The target is NADH dehydrogenase [ubiquinone] 1 alpha subcomplex subunit 2 from Culicidae.

Target sequence: MRLSLLRAARLSPALKELRVHLCQTGEESKGVREFVSSQYAALKRDNPKLPILIRECSGVQPRLWARYEMGKEKSVSLTNAAAADVAKHIAQLGQ

Starting antibody Fv, numbered sequentially along each chain: VH: EVQLEESGGGLVTPGGSLRLSCAASGYEFGGRWESWVRQTPEKRLEWVAFIISLFNLISYPDTVKGRFTISRDDAKNTLYLQMSSLQSEDTAMYYCTRQVKSNNYYWGRGTTLTVSS VL: QAVVTQESALTTSPGETVTLTCRSSTGAVTENNFVNWVQEKPDHLFTGLIGATSDRSAGVPVRFSGSLIGGKAALTITGAQTEDEAIYFCALDYVLHTVFGGGTKLTVL

All structures and outcomes described here are computational predictions, not experimental measurements.

## Round 1: heavy-chain I52Q and light-chain D55Y

The mutant carrying heavy-chain I52Q and light-chain D55Y shows greatly diminished predicted binding. In the baseline, initially the starting design, I52 in CDR-H2 packs against target K88, while D55 in CDR-L2 forms salt bridges with target K72 and K74. The variant has no reliable pose. Losing either the hydrophobic contact or the complementary charge could be responsible.

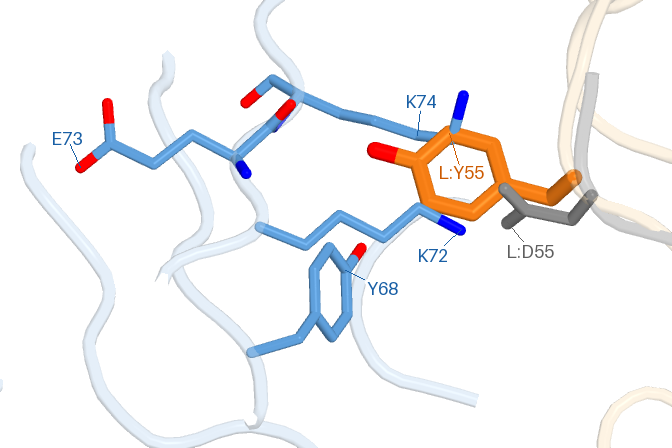
Light-chain D55Y, overlaid on the earlier pose near target K72 and K74, with the old side chain gray, the new one orange and target residues blue. These views use one predicted model apiece and draw its polar contacts as dashes; the discussion ignores those that don't recur across predictions.

## Round 2: light-chain F34H

The predicted change in binding for light-chain F34H is a decrease. F34, in CDR-L1, lies against target V76, Q92 and L93. Histidine retains Q92 and hydrogen-bonds to target H89, but the pose shifts, and heavy-chain F50 leaves target K88. In this setting, the new polar contact apparently does not repay the lost hydrophobic packing.

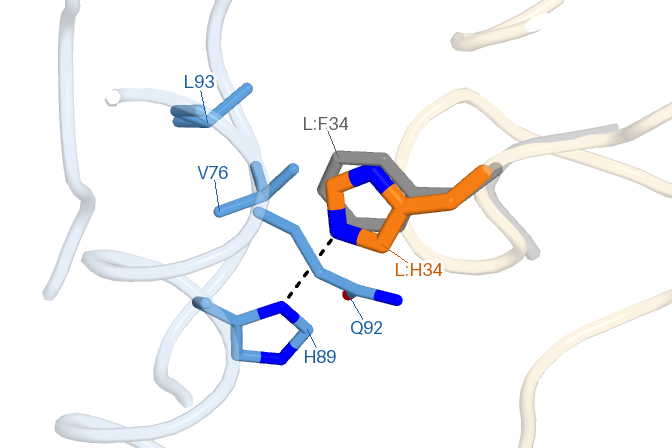
Light-chain F34H beside target V76, H89, Q92 and L93.

## Round 3: heavy-chain L57F and K101Y, light-chain D55S

Carrying heavy-chain L57F and K101Y with light-chain D55S, the binder is predicted to interact more weakly than the baseline. L57, in CDR-H2, originally contacts target M1, L3, A87 and K88, whereas K101, in CDR-H3, only grazes target Q95. No dependable pose emerges. As in round 1, the charge at light-chain 55 is removed, although the other replacements may also contribute.

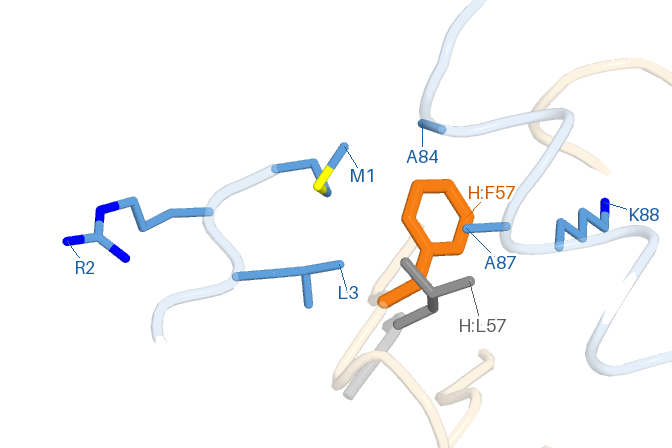
Heavy-chain L57F near target M1, L3, A87 and K88.

## Round 4: heavy-chain R32H and F50I, light-chain S54T

Heavy-chain R32H and F50I with light-chain S54T seem to leave predicted affinity intact. Heavy-chain 32 and light-chain 54 remain marginal to target Q95 and K74, respectively. Isoleucine at CDR-H2 position 50 gives up the ring's contacts with target M1 and K88, suggesting that these are dispensable here. With no gain, the baseline stands.

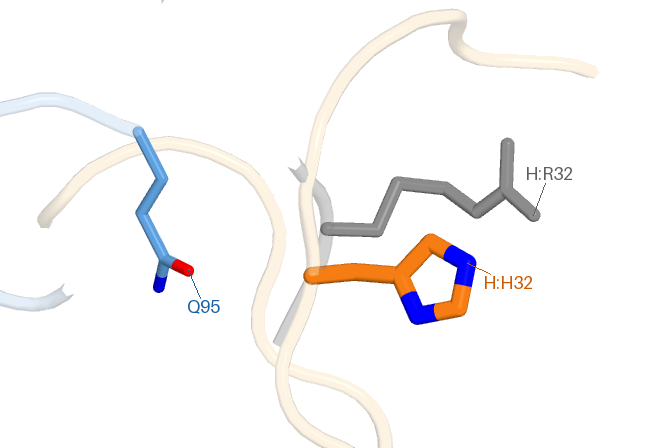
Heavy-chain R32H near target Q95.

## Round 5: heavy-chain V100M

Modelling places heavy-chain V100M level with the baseline. Valine at this CDR-H3 position only brushes target Q95, and methionine makes no consistent contact. The side chain probably contributes little, and the replacement is not kept.

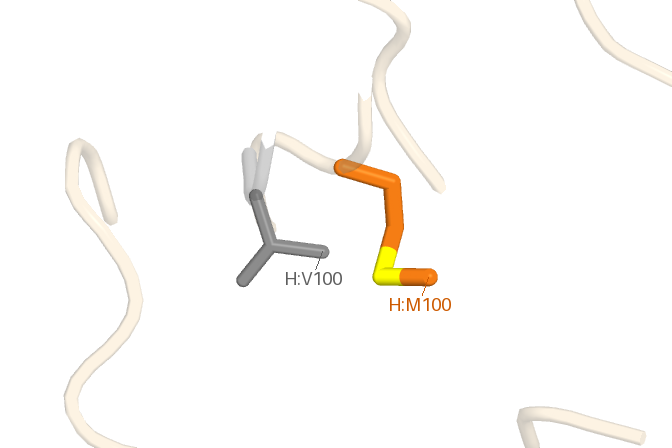
Heavy-chain V100M, with no target residue close enough to be drawn.

## Round 6: heavy-chain F50I and L57N

Checked in silico, heavy-chain F50I with L57N looks like a downgrade. Both original side chains contact target M1 and K88, and the variant cannot be placed with confidence. Because F50I is tolerated in round 4, suspicion falls on the polar asparagine, or on weakening two neighbouring hydrophobic contacts at once.

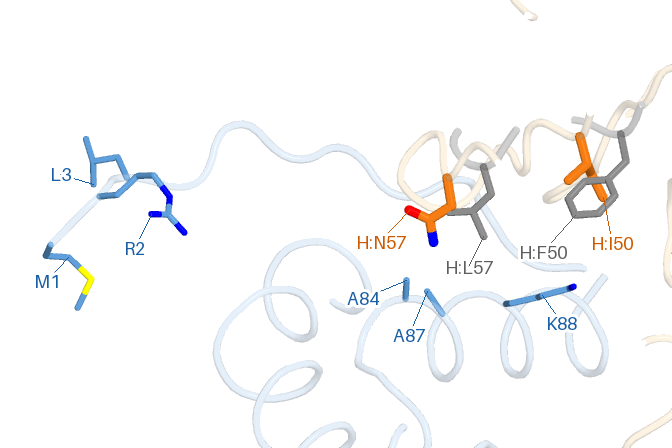
Heavy-chain L57N and F50I near target M1, L3, A87 and K88.

## Round 7: heavy-chain W33I and light-chain V95L

The mutant carrying heavy-chain W33I and light-chain V95L shows enhanced predicted binding. In CDR-H1, W33 rests against target K88 and Q92; isoleucine instead contacts A91, Q92 and Q95, with a backbone hydrogen bond to Q95. In CDR-L3, leucine preserves valine's packing on target D85 and its backbone bond to K88.

Elsewhere, heavy-chain G31 gains a backbone bond with target R10, while heavy-chain L57 leaves target M1, L3 and A87. A smaller residue at 33 may let CDR-H1 settle closer, though neither replacement is tested alone. Both enter the baseline.

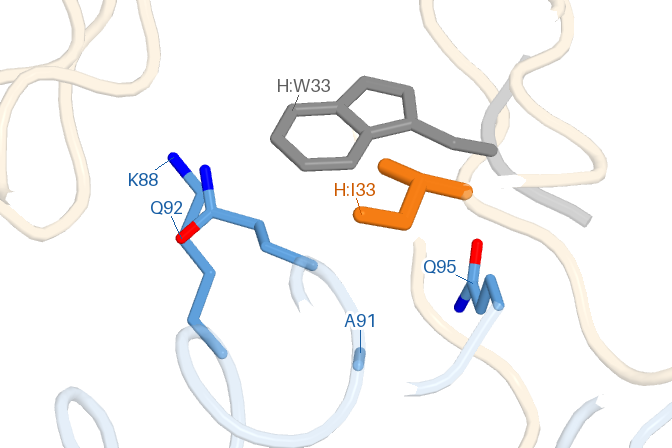
Heavy-chain W33I beside target K88, A91, Q92 and Q95.

## Round 8: light-chain F34L and D93L

The predicted change for light-chain F34L with D93L is a large decrease in binding. F34 now contacts target V76, H89, Q92 and L93, while D93, in CDR-L3, forms a salt bridge with target K88 and a hydrogen bond to Q92. The variant lacks a credible pose. Leucine can make neither polar interaction, a plausible cause, but the loss of the ring may also matter.

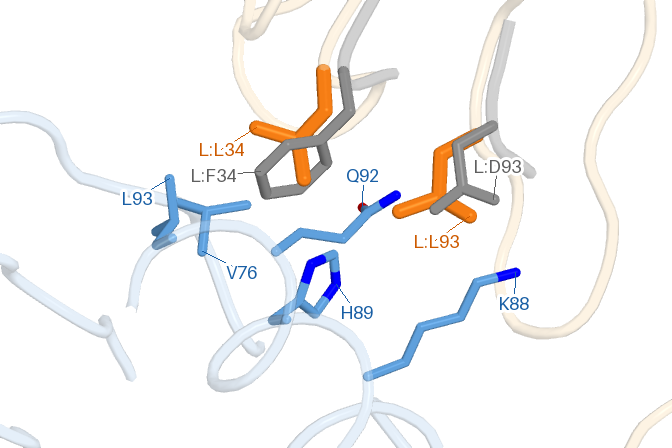
Light-chain F34L and D93L near target V76, K88, H89, Q92 and L93.

## Round 9: heavy-chain F55D and S102A, light-chain N32Q

With heavy-chain F55D and S102A and light-chain N32Q, the modelled interaction is far weaker than the baseline's. F55, in CDR-H2, occupies a hydrophobic patch formed by target F35, L43, A87 and I90. S102, in CDR-H3, bonds backbone to backbone with target Q95, and N32, in CDR-L1, hydrogen-bonds to the backbone of target S77. No trustworthy pose remains. Burying aspartate in that patch would be costly, although lengthening N32 could also disrupt its bond.

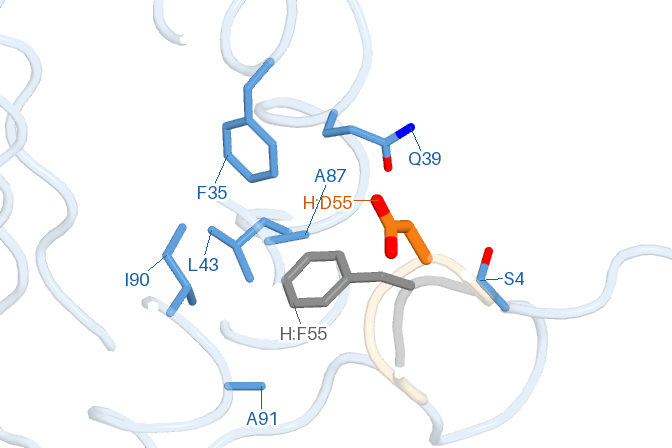
Heavy-chain F55D near target F35, L43, A87 and I90.

## Round 10: heavy-chain F29L and G30L, light-chain D55E

Heavy-chain F29L and G30L with light-chain D55E appear to leave computed affinity essentially unchanged. In CDR-H1, position 29 loses its contact with target P13, while L30 gains one with target A8. Glutamate preserves the salt bridge to target K74, consistent with charge mattering more than length at light-chain 55. None of the three is retained.

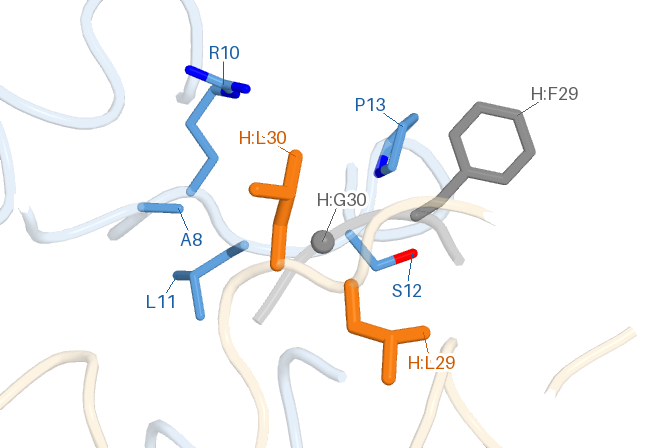
Heavy-chain G30L and F29L beside target A8, R10, L11, S12 and P13.

## Round 11: heavy-chain I52T and light-chain D93I

Prediction places heavy-chain I52T with light-chain D93I below the baseline. Threonine loses isoleucine's packing against target K88 and A91, and I93 forfeits both the salt bridge to K88 and the hydrogen bond to Q92. The pose also shifts. Both replacements withdraw support from K88, which probably explains the decline, though their shares cannot be separated.

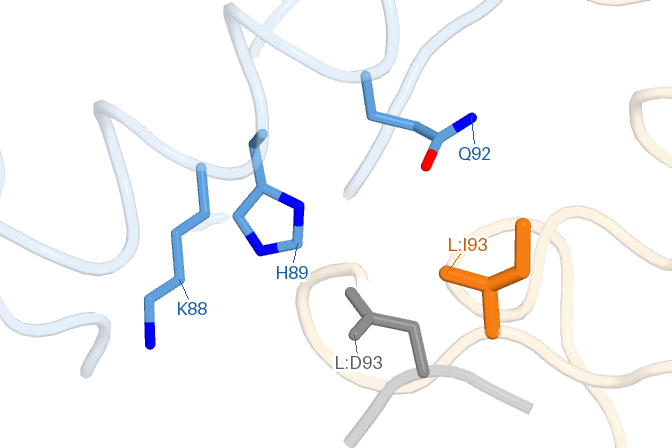
Light-chain D93I near target K88, H89 and Q92.

## Round 12: light-chain L95K

In silico, light-chain L95K looks like a major upgrade. Like leucine, lysine packs against target D85 and keeps the backbone hydrogen bond to K88, so the contacts alone do not explain the gain. A positive charge near the acidic D85 may provide favorable electrostatics, although no salt bridge is identified. K95 joins the baseline.

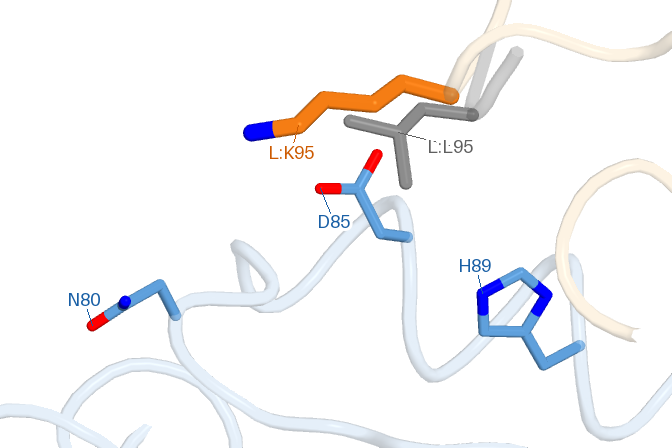
Light-chain L95K beside target N80, D85 and H89.

## Round 13: heavy-chain G31V and Q99K, light-chain F34H

The mutant combining heavy-chain G31V and Q99K with light-chain F34H shows enhanced predicted binding. V31 keeps the backbone bond with target R10 and adds packing against A9, L11 and A91, apparently filling space that glycine leaves empty. In CDR-H3, position 99 exchanges contact with target Q95 for a hydrogen bond to Q92. H34 again bonds to target H89, this time retaining L93 as well as Q92.

All three are carried forward. Since F34H alone is unfavorable in round 2, either its effect depends on context or its companions outweigh its cost.

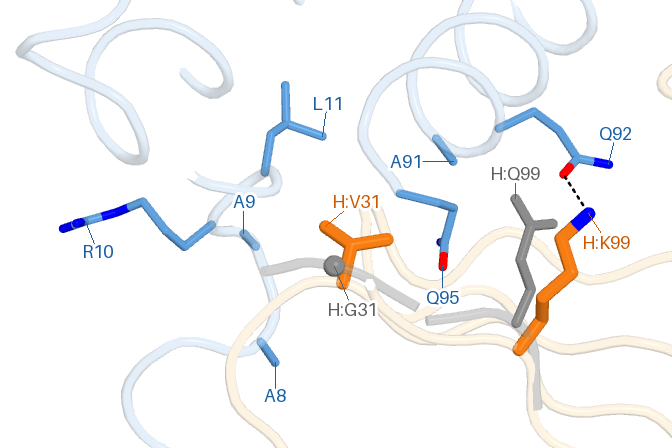
Heavy-chain G31V and Q99K near target A9, R10, L11, A91, Q92 and Q95.

## Round 14: heavy-chain F29M, F50L and L54I

For heavy-chain F29M, F50L and L54I, little change in binding is predicted. M29 loosens the contact with target R7, and L50 still packs against K88. In CDR-H2, I54 keeps target A9 but loses L43 and A91. New contacts from heavy-chain I33 and F55 may compensate for these losses. The baseline is unchanged.

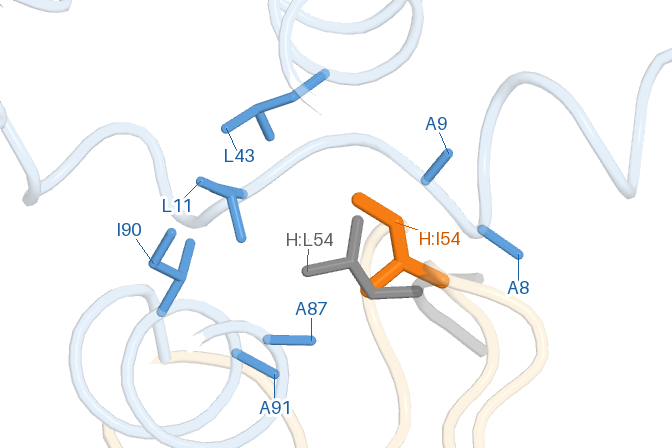
Heavy-chain L54I near target A9, L43 and A91.

## Round 15: heavy-chain V31W and light-chain E31W

Bearing heavy-chain V31W and light-chain E31W, the binder forms a weaker predicted interaction than the baseline. Heavy-chain W31 retains valine's packing partners and reaches target Q95, while light-chain W31, in CDR-L1, turns a glancing contact with target K74 into packing. However, heavy-chain F29, I33 and I52 lose target R7, Q92 and K88, respectively. The added bulk may displace these neighbours, and removing an acid near K74 could also be unfavorable.

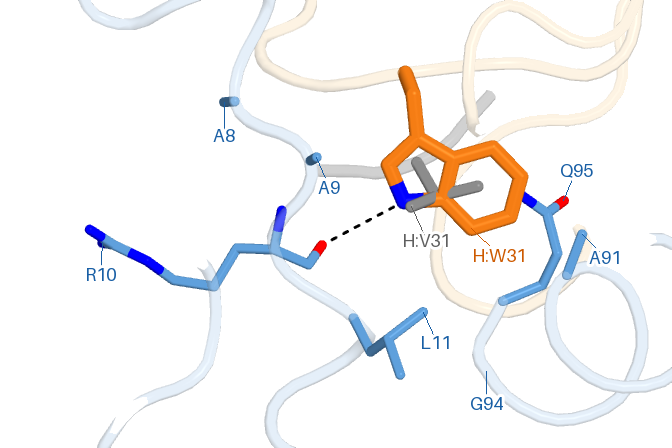
Heavy-chain V31W beside target A9, R10, L11, A91 and Q95.

## Round 16: heavy-chain G30A and F50Y

Heavy-chain G30A with F50Y seems to preserve predicted affinity. Position 30 stays at the fringe of the target loop around R10. Tyrosine keeps the packing against target K88 and adds a hydrogen bond to it, perhaps one that merely substitutes for a bond to water. Neither replacement is adopted.

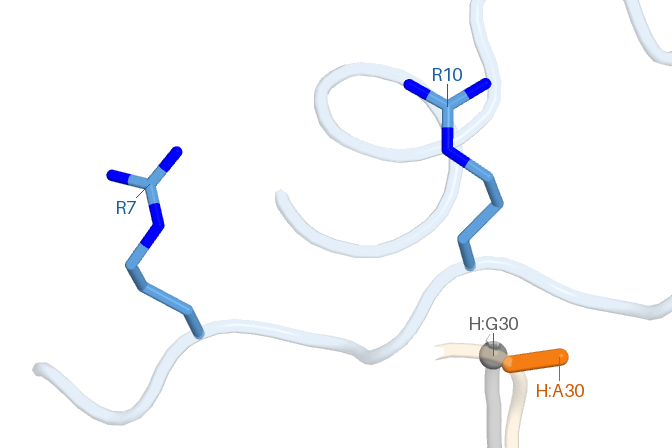
Heavy-chain G30A near target R7 and R10.

## Round 17: heavy-chain I33F and light-chain K95Y

Computation places heavy-chain I33F with light-chain K95Y far below the baseline. F33 extends beyond target Q92 to K88, A91 and Q95, but heavy-chain V31 loses its backbone bond with target R10. Y95 still packs against target D85, yet lacks both the positive charge and the hydrogen bond that K95 makes in the current baseline to the backbone of target N80. Both changes run counter to earlier gains, so either may contribute.

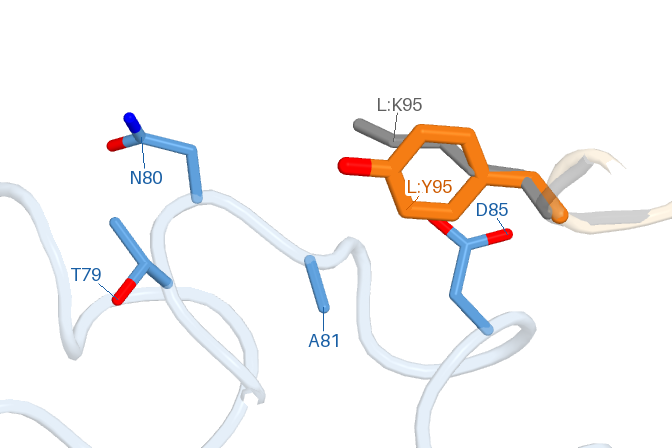
Light-chain K95Y beside target N80, A81 and D85.

## Round 18: light-chain D93G

Evaluated in silico, light-chain D93G looks like a severe downgrade. Glycine loses the salt bridge to target K88 and the hydrogen bond to Q92, and heavy-chain V31 and I33 also lose contacts. This single replacement isolates the importance of the aspartate, and suggests that its removal contributes to the declines in rounds 8 and 11.

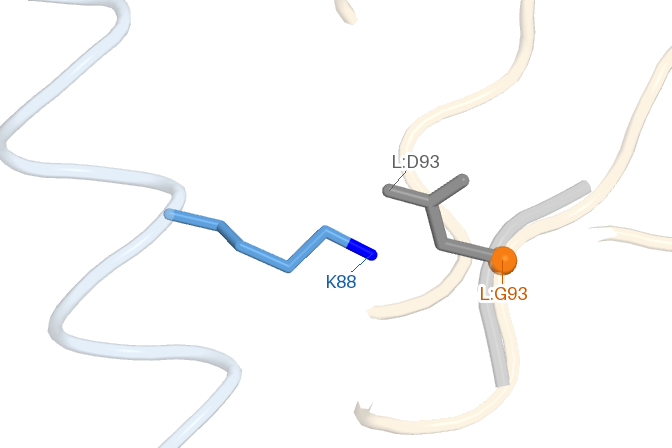
Light-chain D93G near target K88, with the old binder overlaid on the new pose.

## The final design and the target's preferences

The best design is the baseline established in round 13. It carries heavy-chain G31V, W33I and Q99K with light-chain F34H and V95K, and is predicted to bind far better than the start, through a confidently modelled interface.

Final sequence: VH: EVQLEESGGGLVTPGGSLRLSCAASGYEFGVRIESWVRQTPEKRLEWVAFIISLFNLISYPDTVKGRFTISRDDAKNTLYLQMSSLQSEDTAMYYCTRKVKSNNYYWGRGTTLTVSS VL: QAVVTQESALTTSPGETVTLTCRSSTGAVTENNHVNWVQEKPDHLFTGLIGATSDRSAGVPVRFSGSLIGGKAALTITGAQTEDEAIYFCALDYKLHTVFGGGTKLTVL

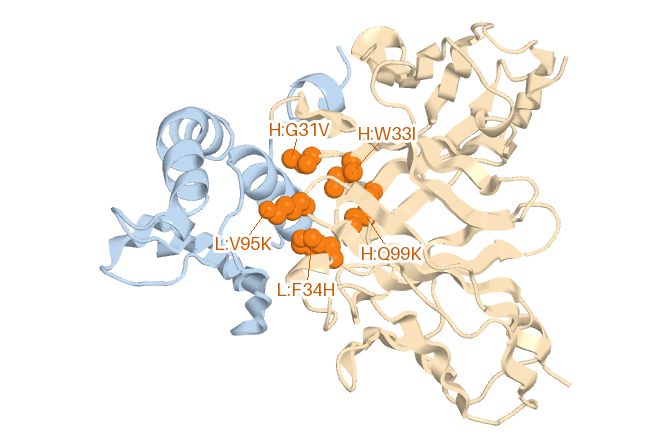
The final complex, with the target pale blue, the binder pale orange and side chains that differ from the start shown as orange spheres.

The predictions favor a binder centred on the target helix from A84 to L93. The clearest preferences lie in light-chain CDR-L3: aspartate at 93, engaging target K88 and Q92, and lysine at 95, beside target D85 and N80. Each is supported by a single replacement. An acid at light-chain 55, facing target K72 and K74, also appears useful, although that evidence comes from combined changes.

On the heavy chain, the models favor moderately sized aliphatic residues at 31 and 33, between that helix and the target loop around R10. They also favor hydrophobic residues at 52 and 57 against target K88, and at 55 against target F35, L43 and A87. Heavy-chain K99 and light-chain H34 supply hydrogen bonds to target Q92 and H89, but their individual benefit is unproven. Heavy-chain 29, 30, 50 and 100 tolerate variation.

The predictions argue most firmly against removing light-chain D93, and more tentatively against polar residues at the hydrophobic CDR-H2 contacts or large aromatics at heavy-chain 31 and 33. Overall, they favor complementary charge and a close fit over additional contacts gained through bulk.